# Fitting a minibinder to TnpV, side chain by side chain

The starting design is a three-helix minibinder of 68 residues, and it has no reliably predicted way of sitting on its target, the TnpV protein from the Pseudomonas aeruginosa group.

Target sequence: MQASQKPNAMQLPNDPMLTMDFEAMLLPELEQMPHWAQTYHQMLMELDPARLMQLSASGELQKHLMSHHDQMVDLELELMREWKLKHPAKENQTMQEAAGRNQQAKMHAKEVIREDMEKSIRLYALETSQKA

Starting binder: SLEELQERLERLAREVGYENEPRVKAFLEEQRKIIEEQPDASEATSRRLKQNIRAMMRYLEKIRAAQQ

Here is the predicted structure of the unmutated complex.
Amino acid sequence: MQASQKPNAMQLPNDPMLTMDFEAMLLPELEQMPHWAQTYHQMLMELDPARLMQLSASGELQKHLMSHHDQMVDLELELMREWKLKHPAKENQTMQEAAGRNQQAKMHAKEVIREDMEKSIRLYALETSQKA
Amino acid sequence: SLEELQERLERLAREVGYENEPRVKAFLEEQRKIIEEQPDASEATSRRLKQNIRAMMRYLEKIRAAQQ
């Protein structure tokens, strides 16, 4: 019985492209872009839509998102390495335990990055409004 | 014209019931502001603004179709 769709109260209707179309609206290539570029776009839309719209109108949006993504990839790897140094592997670690430890390091890095991105976006928005 | 497209978009958002959805509202407000602040916008900027309006209209039209 997979022909019908059963939306819940918080879902958009049964076309999955509707849930992604909004984020891709200003940049059709967005769905093909890597993780931190998509995350940054989402955060700009939520926290500094004026900047997002100006970057879109100037034609600089994709370049800005990709540059930021590259920086966040480097940061993620650095944060994962630092976390692993503080949480050494057990003696006789199994493959399953190694995968779990790697996932914990990744989740930590992503949490730190999201917090840092939010703070940076809010600081920029505050500074821009004070200069206006 | 860019103004006519923006007005059509704002009407569509109201018809769909999304004019106060936070992301749609932010788009409408910032897009309107850019149009009003840049009456002498370059051809490239005007083209991008029109493209963004048309993209939002397609988004809202898909939502409207799904509501039926």

All structures and binding changes here are computed predictions, not measurements. Each mutant is built from, and compared with, the best design so far, called the parent.

## E30D

Predicted affinity for the E30D mutant goes down. Aspartate keeps the negative charge of Glu30, in the binder's second helix, but is one carbon shorter. Reach may matter here, though neither design docks clearly enough to show it.

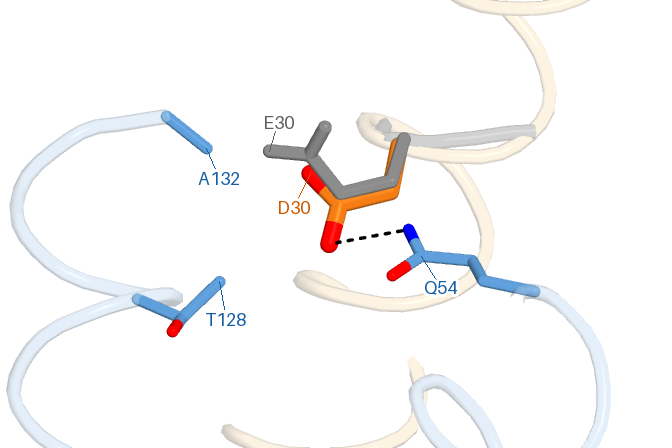
E30D near target Gln54, Thr128 and Ala132, with the old binder overlaid on the new pose, the old side chain gray, the new one orange and target residues blue. Here and below, any dashes link polar atoms that lie close in one sampled model; a bond that most other predictions lack is treated as absent in the text.

## V24Y

The V24Y mutant is modelled as a weaker binder than the parent. A small branched side chain in the binder's second helix becomes a large aromatic one. The ring may be hard to accommodate, but there are no dependable contacts to confirm that.

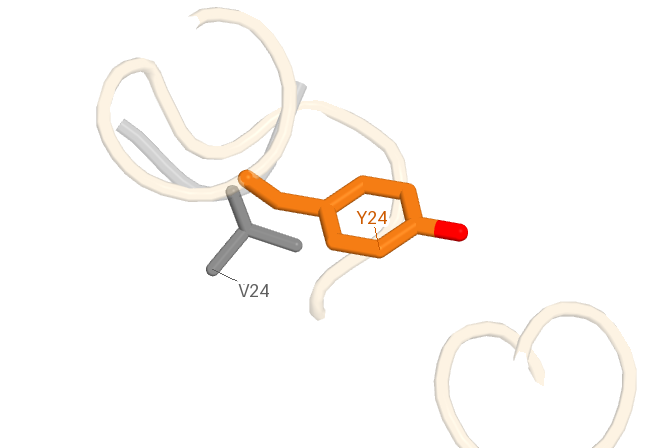
V24Y, with the old binder overlaid on the new pose and no target residue near enough to draw.

## A66Q

The computed outcome of A66Q is essentially no change in binding, so the parent stays. The end of the binder's third helix seems to tolerate a longer, polar side chain, and the placement on the target remains unresolved.

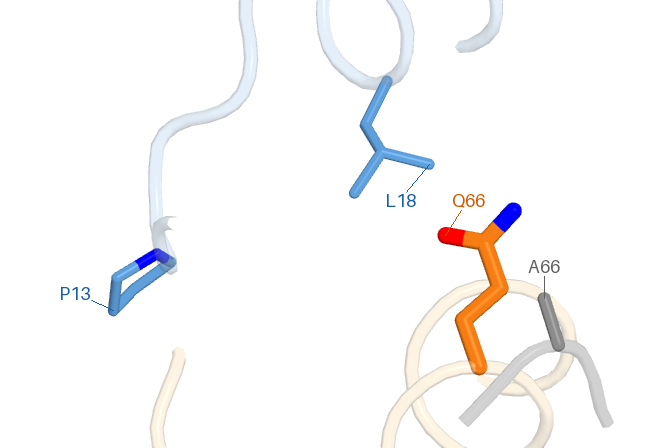
A66Q with target Pro13 and Leu18.

## R23Q

R23Q is expected to lower affinity for the target. Glutamine is still polar, but lacks the charge and length of the binder's Arg23, in the second helix. Either could be what is missed, since the docking is too uncertain to identify a partner.

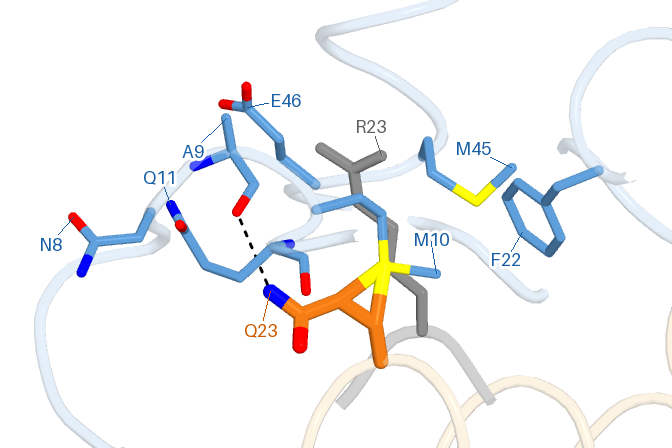
R23Q among target residues including Met10, Phe22, Met45 and Glu46.

## N52V

Were the binder to take on N52V, the predicted result would be weaker binding. This third-helix replacement trades a hydrogen-bonding amide for a branched hydrocarbon. A polar interaction may be lost, though neither design has a trustworthy pose in which to look for it.

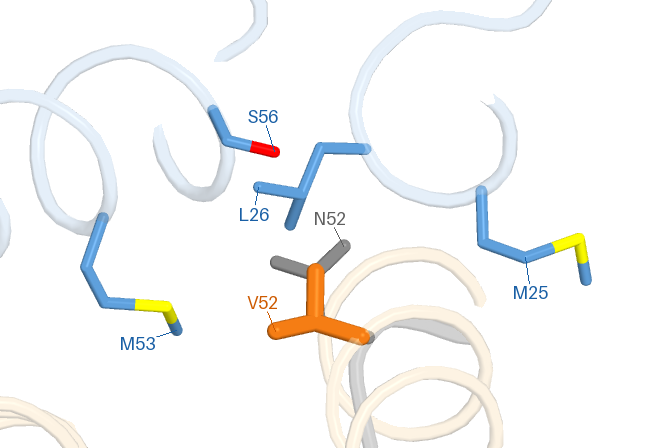
N52V with target Met25, Leu26, Met53 and Ser56.

## Y18L/F27V

The Y18L/F27V mutant is predicted to show stronger binding than the parent, and both replacements are carried forward. The binder now settles into a defined position. Its Val27, on the second helix, rests against target Phe22 and Met53, while its Leu18, in the preceding loop, makes no consistent target contact.

Removing aromatic bulk may let the binder fit more closely against this hydrophobic surface. Because the replacements arrive together, this comparison cannot divide the credit.

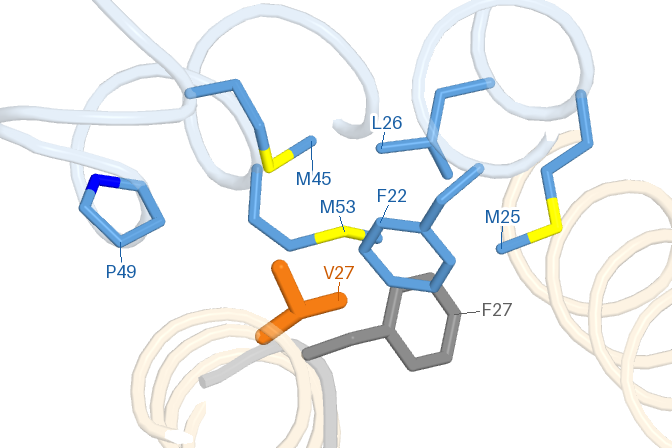
F27V with target residues including Phe22, Pro49 and Met53.

## R23K/Q31N

Predicted affinity for R23K/Q31N stays about the same, and the pair is not kept. Binder Arg23 forms a salt bridge with target Asp15 and leans on Met45. Lysine instead pairs with target Glu46 and lies against Ala9 and Pro49, suggesting that either long, positive side chain can find an acidic partner.

Shortening binder Gln31 leaves it only grazing target Met53, and binder Glu30 loses its hydrogen bond to target Gln54. Gains and losses may cancel.

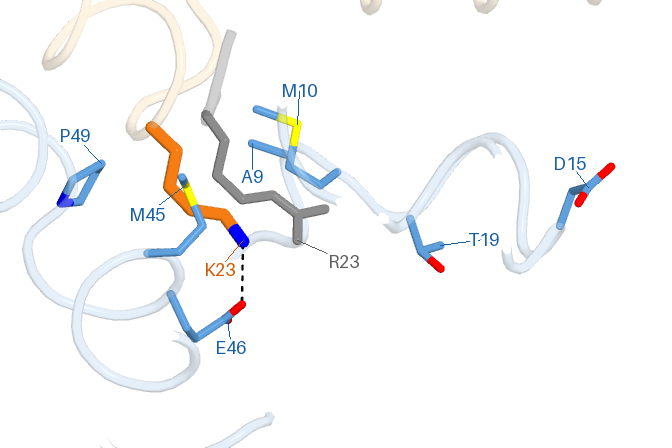
R23K with target residues including Asp15, Met45, Glu46 and Pro49.

## E21K/T45I

The E21K/T45I mutant is computed to be a far weaker binder than the parent. It no longer docks in a definite way, although the original side chains contribute little directly: binder Glu21, in the loop, has no lasting target contact, and Thr45, in the third helix, just brushes target Ala57. Those contacts do not explain the loss, and the charge reversal cannot be separated from the added hydrophobic group.

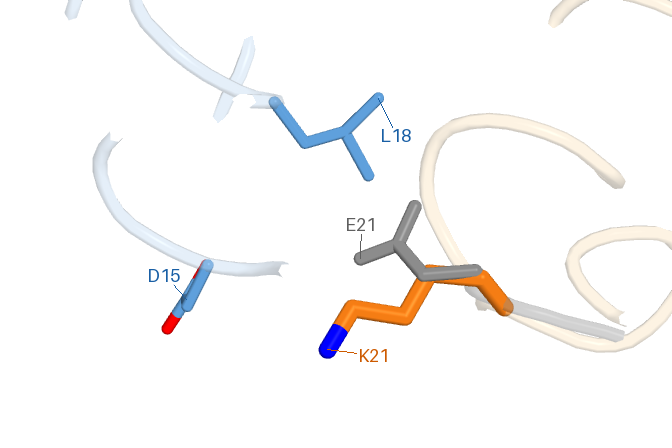
E21K near target Asp15 and Leu18, with the mutant overlaid on the parent's pose.

## E3R

The predicted outcome of E3R is better engagement of the target, making E3R/Y18L/F27V the parent. Neither glutamate nor arginine keeps contact with the target at this first-helix position. The binder does shift, bringing its Arg23 against target Phe22 and its Arg48 against target Ser58. The benefit appears indirect, perhaps through overall charge, and the contacts do not reveal why the binder moves.

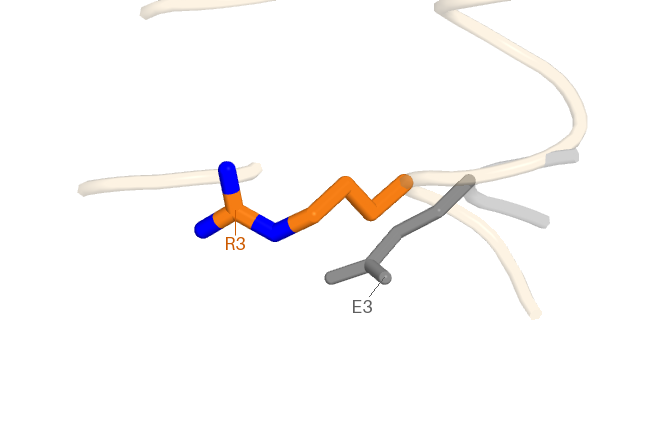
E3R, with no target residue close enough to draw.

## A26S/L49A

A26S/L49A is expected to lower affinity sharply. In the parent, binder Ala26 on the second helix sits against target Pro49, and binder Leu49 on the third covers target Ala57. Serine puts a hydroxyl into the former nonpolar contact, while alanine removes most of the side chain making the latter. The mutant has no reliable placement, and either replacement or both could be responsible.

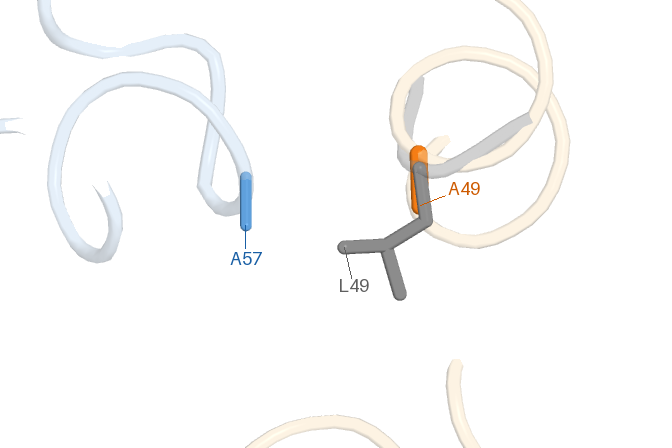
L49A beside target Ala57, with the mutant overlaid on the parent's pose.

## E21N

With E21N in the binder, the modelled result is a large loss of binding. The loop's Glu21 only skims target Leu12, and the shorter, neutral asparagine skims Leu12 and Pro13.

Elsewhere, binder Arg23 leaves target Phe22 and gains a salt bridge to Glu46, and binder Ile34 leaves target Met53. Binder Glu30 and Tyr59 gain packing against target Gln54 and Leu18, respectively. This mixed exchange hardly explains so large a drop, but glutamate's charge or length seems to matter in the loop.

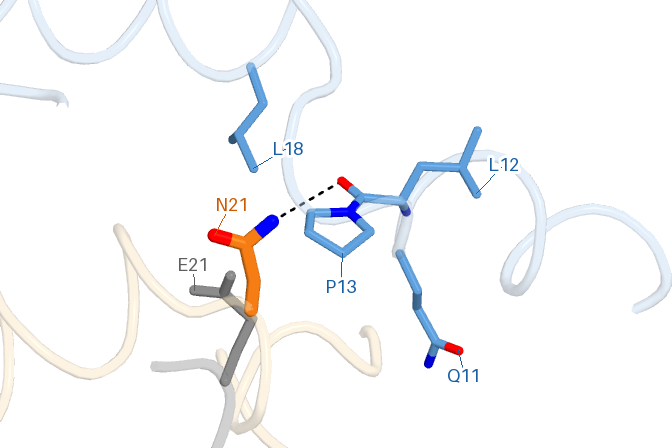
E21N with target Gln11, Leu12, Pro13 and Leu18.

## L18K/E30Q

The L18K/E30Q mutant is predicted to bind much more weakly than the parent. Binder Leu18 by now lies against target Met10, a hydrophobic contact that charged lysine does not keep. Binder Gln30 retains glutamate's packing against target Ala50 and Met53 and its hydrogen bond to Gln54.

The binder also shifts, gaining contacts along its third helix while its Arg23 and Val24 leave target Phe22 and its Ile34 leaves Met53. Losing the leucine is a plausible cause, but losing the charge at position 30 could matter too.

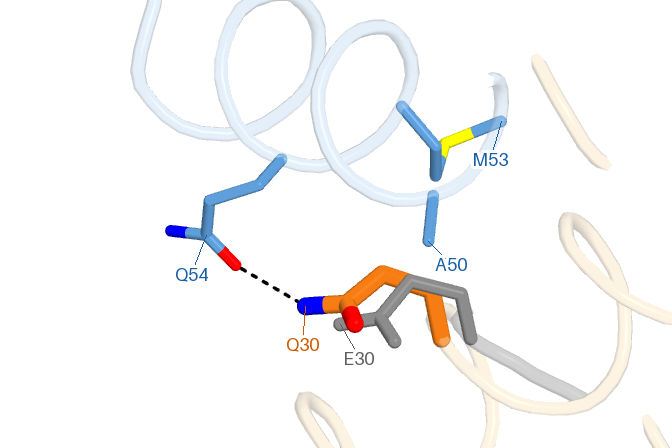
E30Q with target Ala50, Met53 and Gln54.

## E30L

Predicted affinity for the E30L mutant falls steeply, and its position on the target becomes uncertain. Binder Glu30 combines packing against target Ala50 and Met53 with a hydrogen bond to Gln54. Leucine offers nonpolar surface but cannot make that side-chain bond. Together with E30D, this suggests that the site needs both reach and a polar tip.

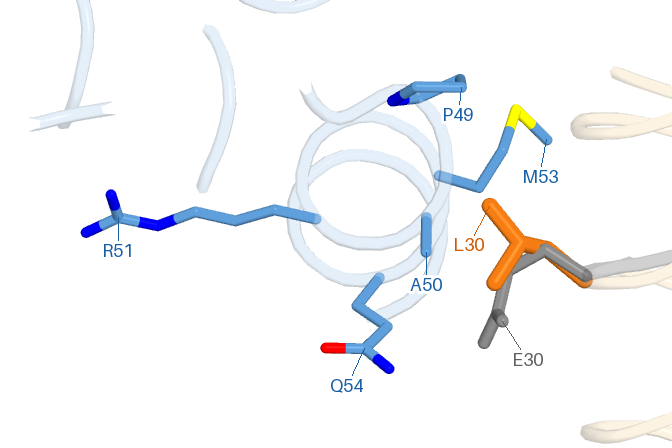
E30L near target residues including Ala50, Met53 and Gln54, with the mutant overlaid on the parent's pose.

## I63V

The I63V mutant is modelled as a stronger binder than the parent, and the replacement is kept. Late in the binder's third helix, Ile63 makes only glancing contact with target Leu18, whereas the smaller valine nestles against target Pro13.

Nearby, binder Tyr59 and Lys62 gain contact with target Leu18. Binder Glu30 adds packing against target Gln54, although binder Val24 and Ile34 lose target Phe22 and Met53, respectively. Trimming a carbon may let this end of the helix seat better.

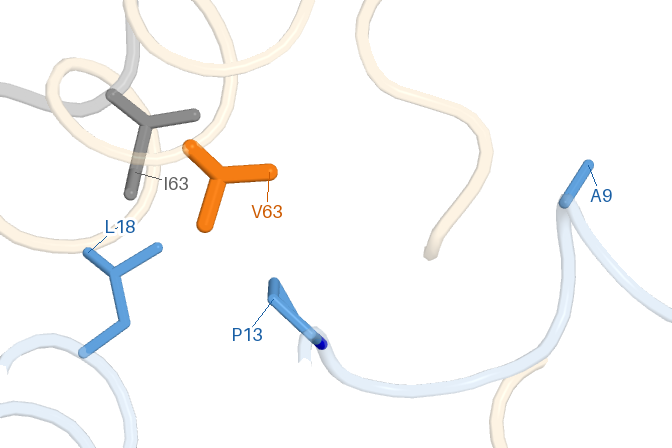
I63V with target Ala9, Pro13 and Leu18.

## L18Y

The computed outcome of L18Y, which restores the starting residue, is a large loss of binding. Binder Leu18 now rests on target Leu12, while tyrosine finds no steady partner. The binder moves, separating its Glu21 from target Met10 and its Lys62 from target Leu18. Its Val24 and Ile34 regain their earlier contacts, evidently without compensating.

This mutant isolates position 18 and supports leucine there, perhaps because it fits against the target's loop where a larger ring cannot.

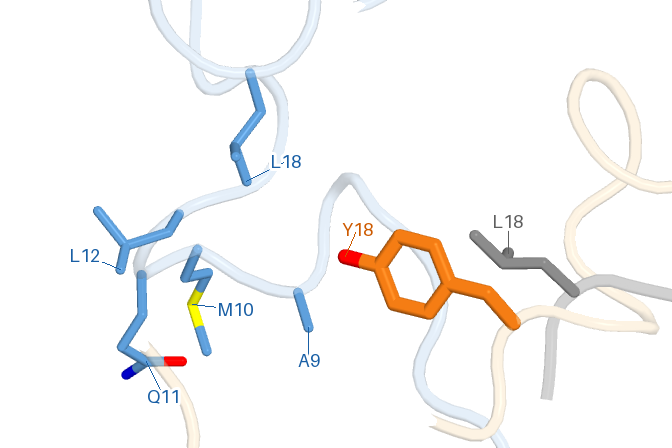
L18Y with target residues including Met10, Gln11 and Leu12.

## E21V

E21V is expected to lower affinity greatly. In this parent, binder Glu21 lies along target Met10, Gln11 and Leu12, whereas the short, branched valine merely grazes Pro13. As the binder shifts, its Leu18 loses target Leu12 and its Arg48 loses a hydrogen bond to the backbone of target Ala57. Binder Val24 and Val27 take over from Arg23 against target Phe22.

Every mutant lacking Glu21 fares much worse, suggesting that this long, acidic side chain helps position the whole binder.

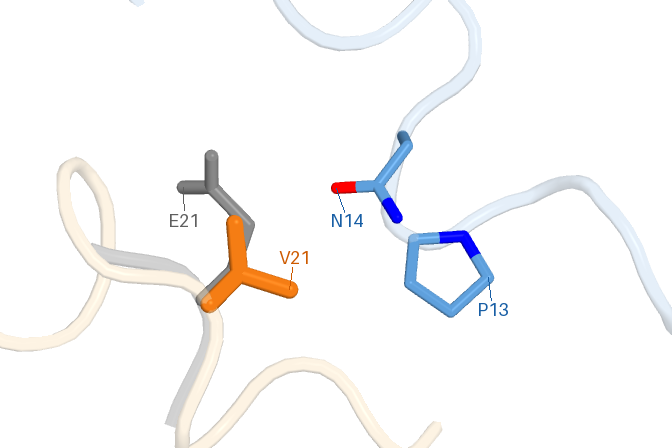
E21V near target Pro13 and Asn14, with the old binder overlaid on the new pose.

## The final design: E3R/Y18L/F27V/I63V

The best design carries E3R/Y18L/F27V/I63V. It is predicted to bind far better than the start, with a confidently modelled interface.

Final sequence: SLRELQERLERLAREVGLENEPRVKAVLEEQRKIIEEQPDASEATSRRLKQNIRAMMRYLEKVRAAQQ

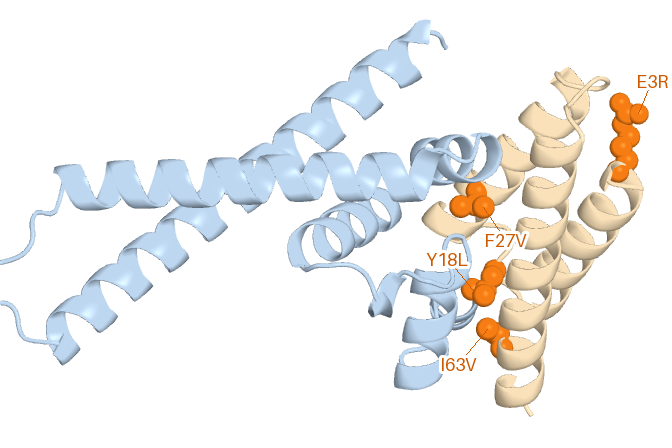
The final complex, with the target pale blue, the binder pale orange and side chains that differ from the start as orange spheres.

## What TnpV wants from a binder

The predictions favor compact hydrophobic side chains mixed with long polar ones. In the binder's loop, that means Leu18 and Glu21 against the target's Met10 to Leu12 stretch. On the second helix, they favor a long, positive residue at 23, with arginine spanning target Phe22, Met45 and Glu46. Small binder residues Ala26 and Val27 meet the patch around target Pro49, and binder Glu30 reaches target Gln54.

On the binder's third helix, Arg48 hydrogen-bonds to the target backbone at Ala57 and Ser58, Leu49 covers target Ala57, and Asn52 hydrogen-bonds to target Ser56. Binder Ala55 and Met56 meet target Met25, Tyr59 lies against target Leu18 and Phe22, and Lys62 pairs with target Asp21, though most of these roles rest on the modelled structure alone. Valine is preferred to isoleucine at binder position 63, and arginine to glutamate at position 3, away from the interface.

The predictions argue against tyrosine at binder position 18 or 24, giving up Glu21, putting glutamine at 23 or valine at 52, and making Glu30 shorter or nonpolar.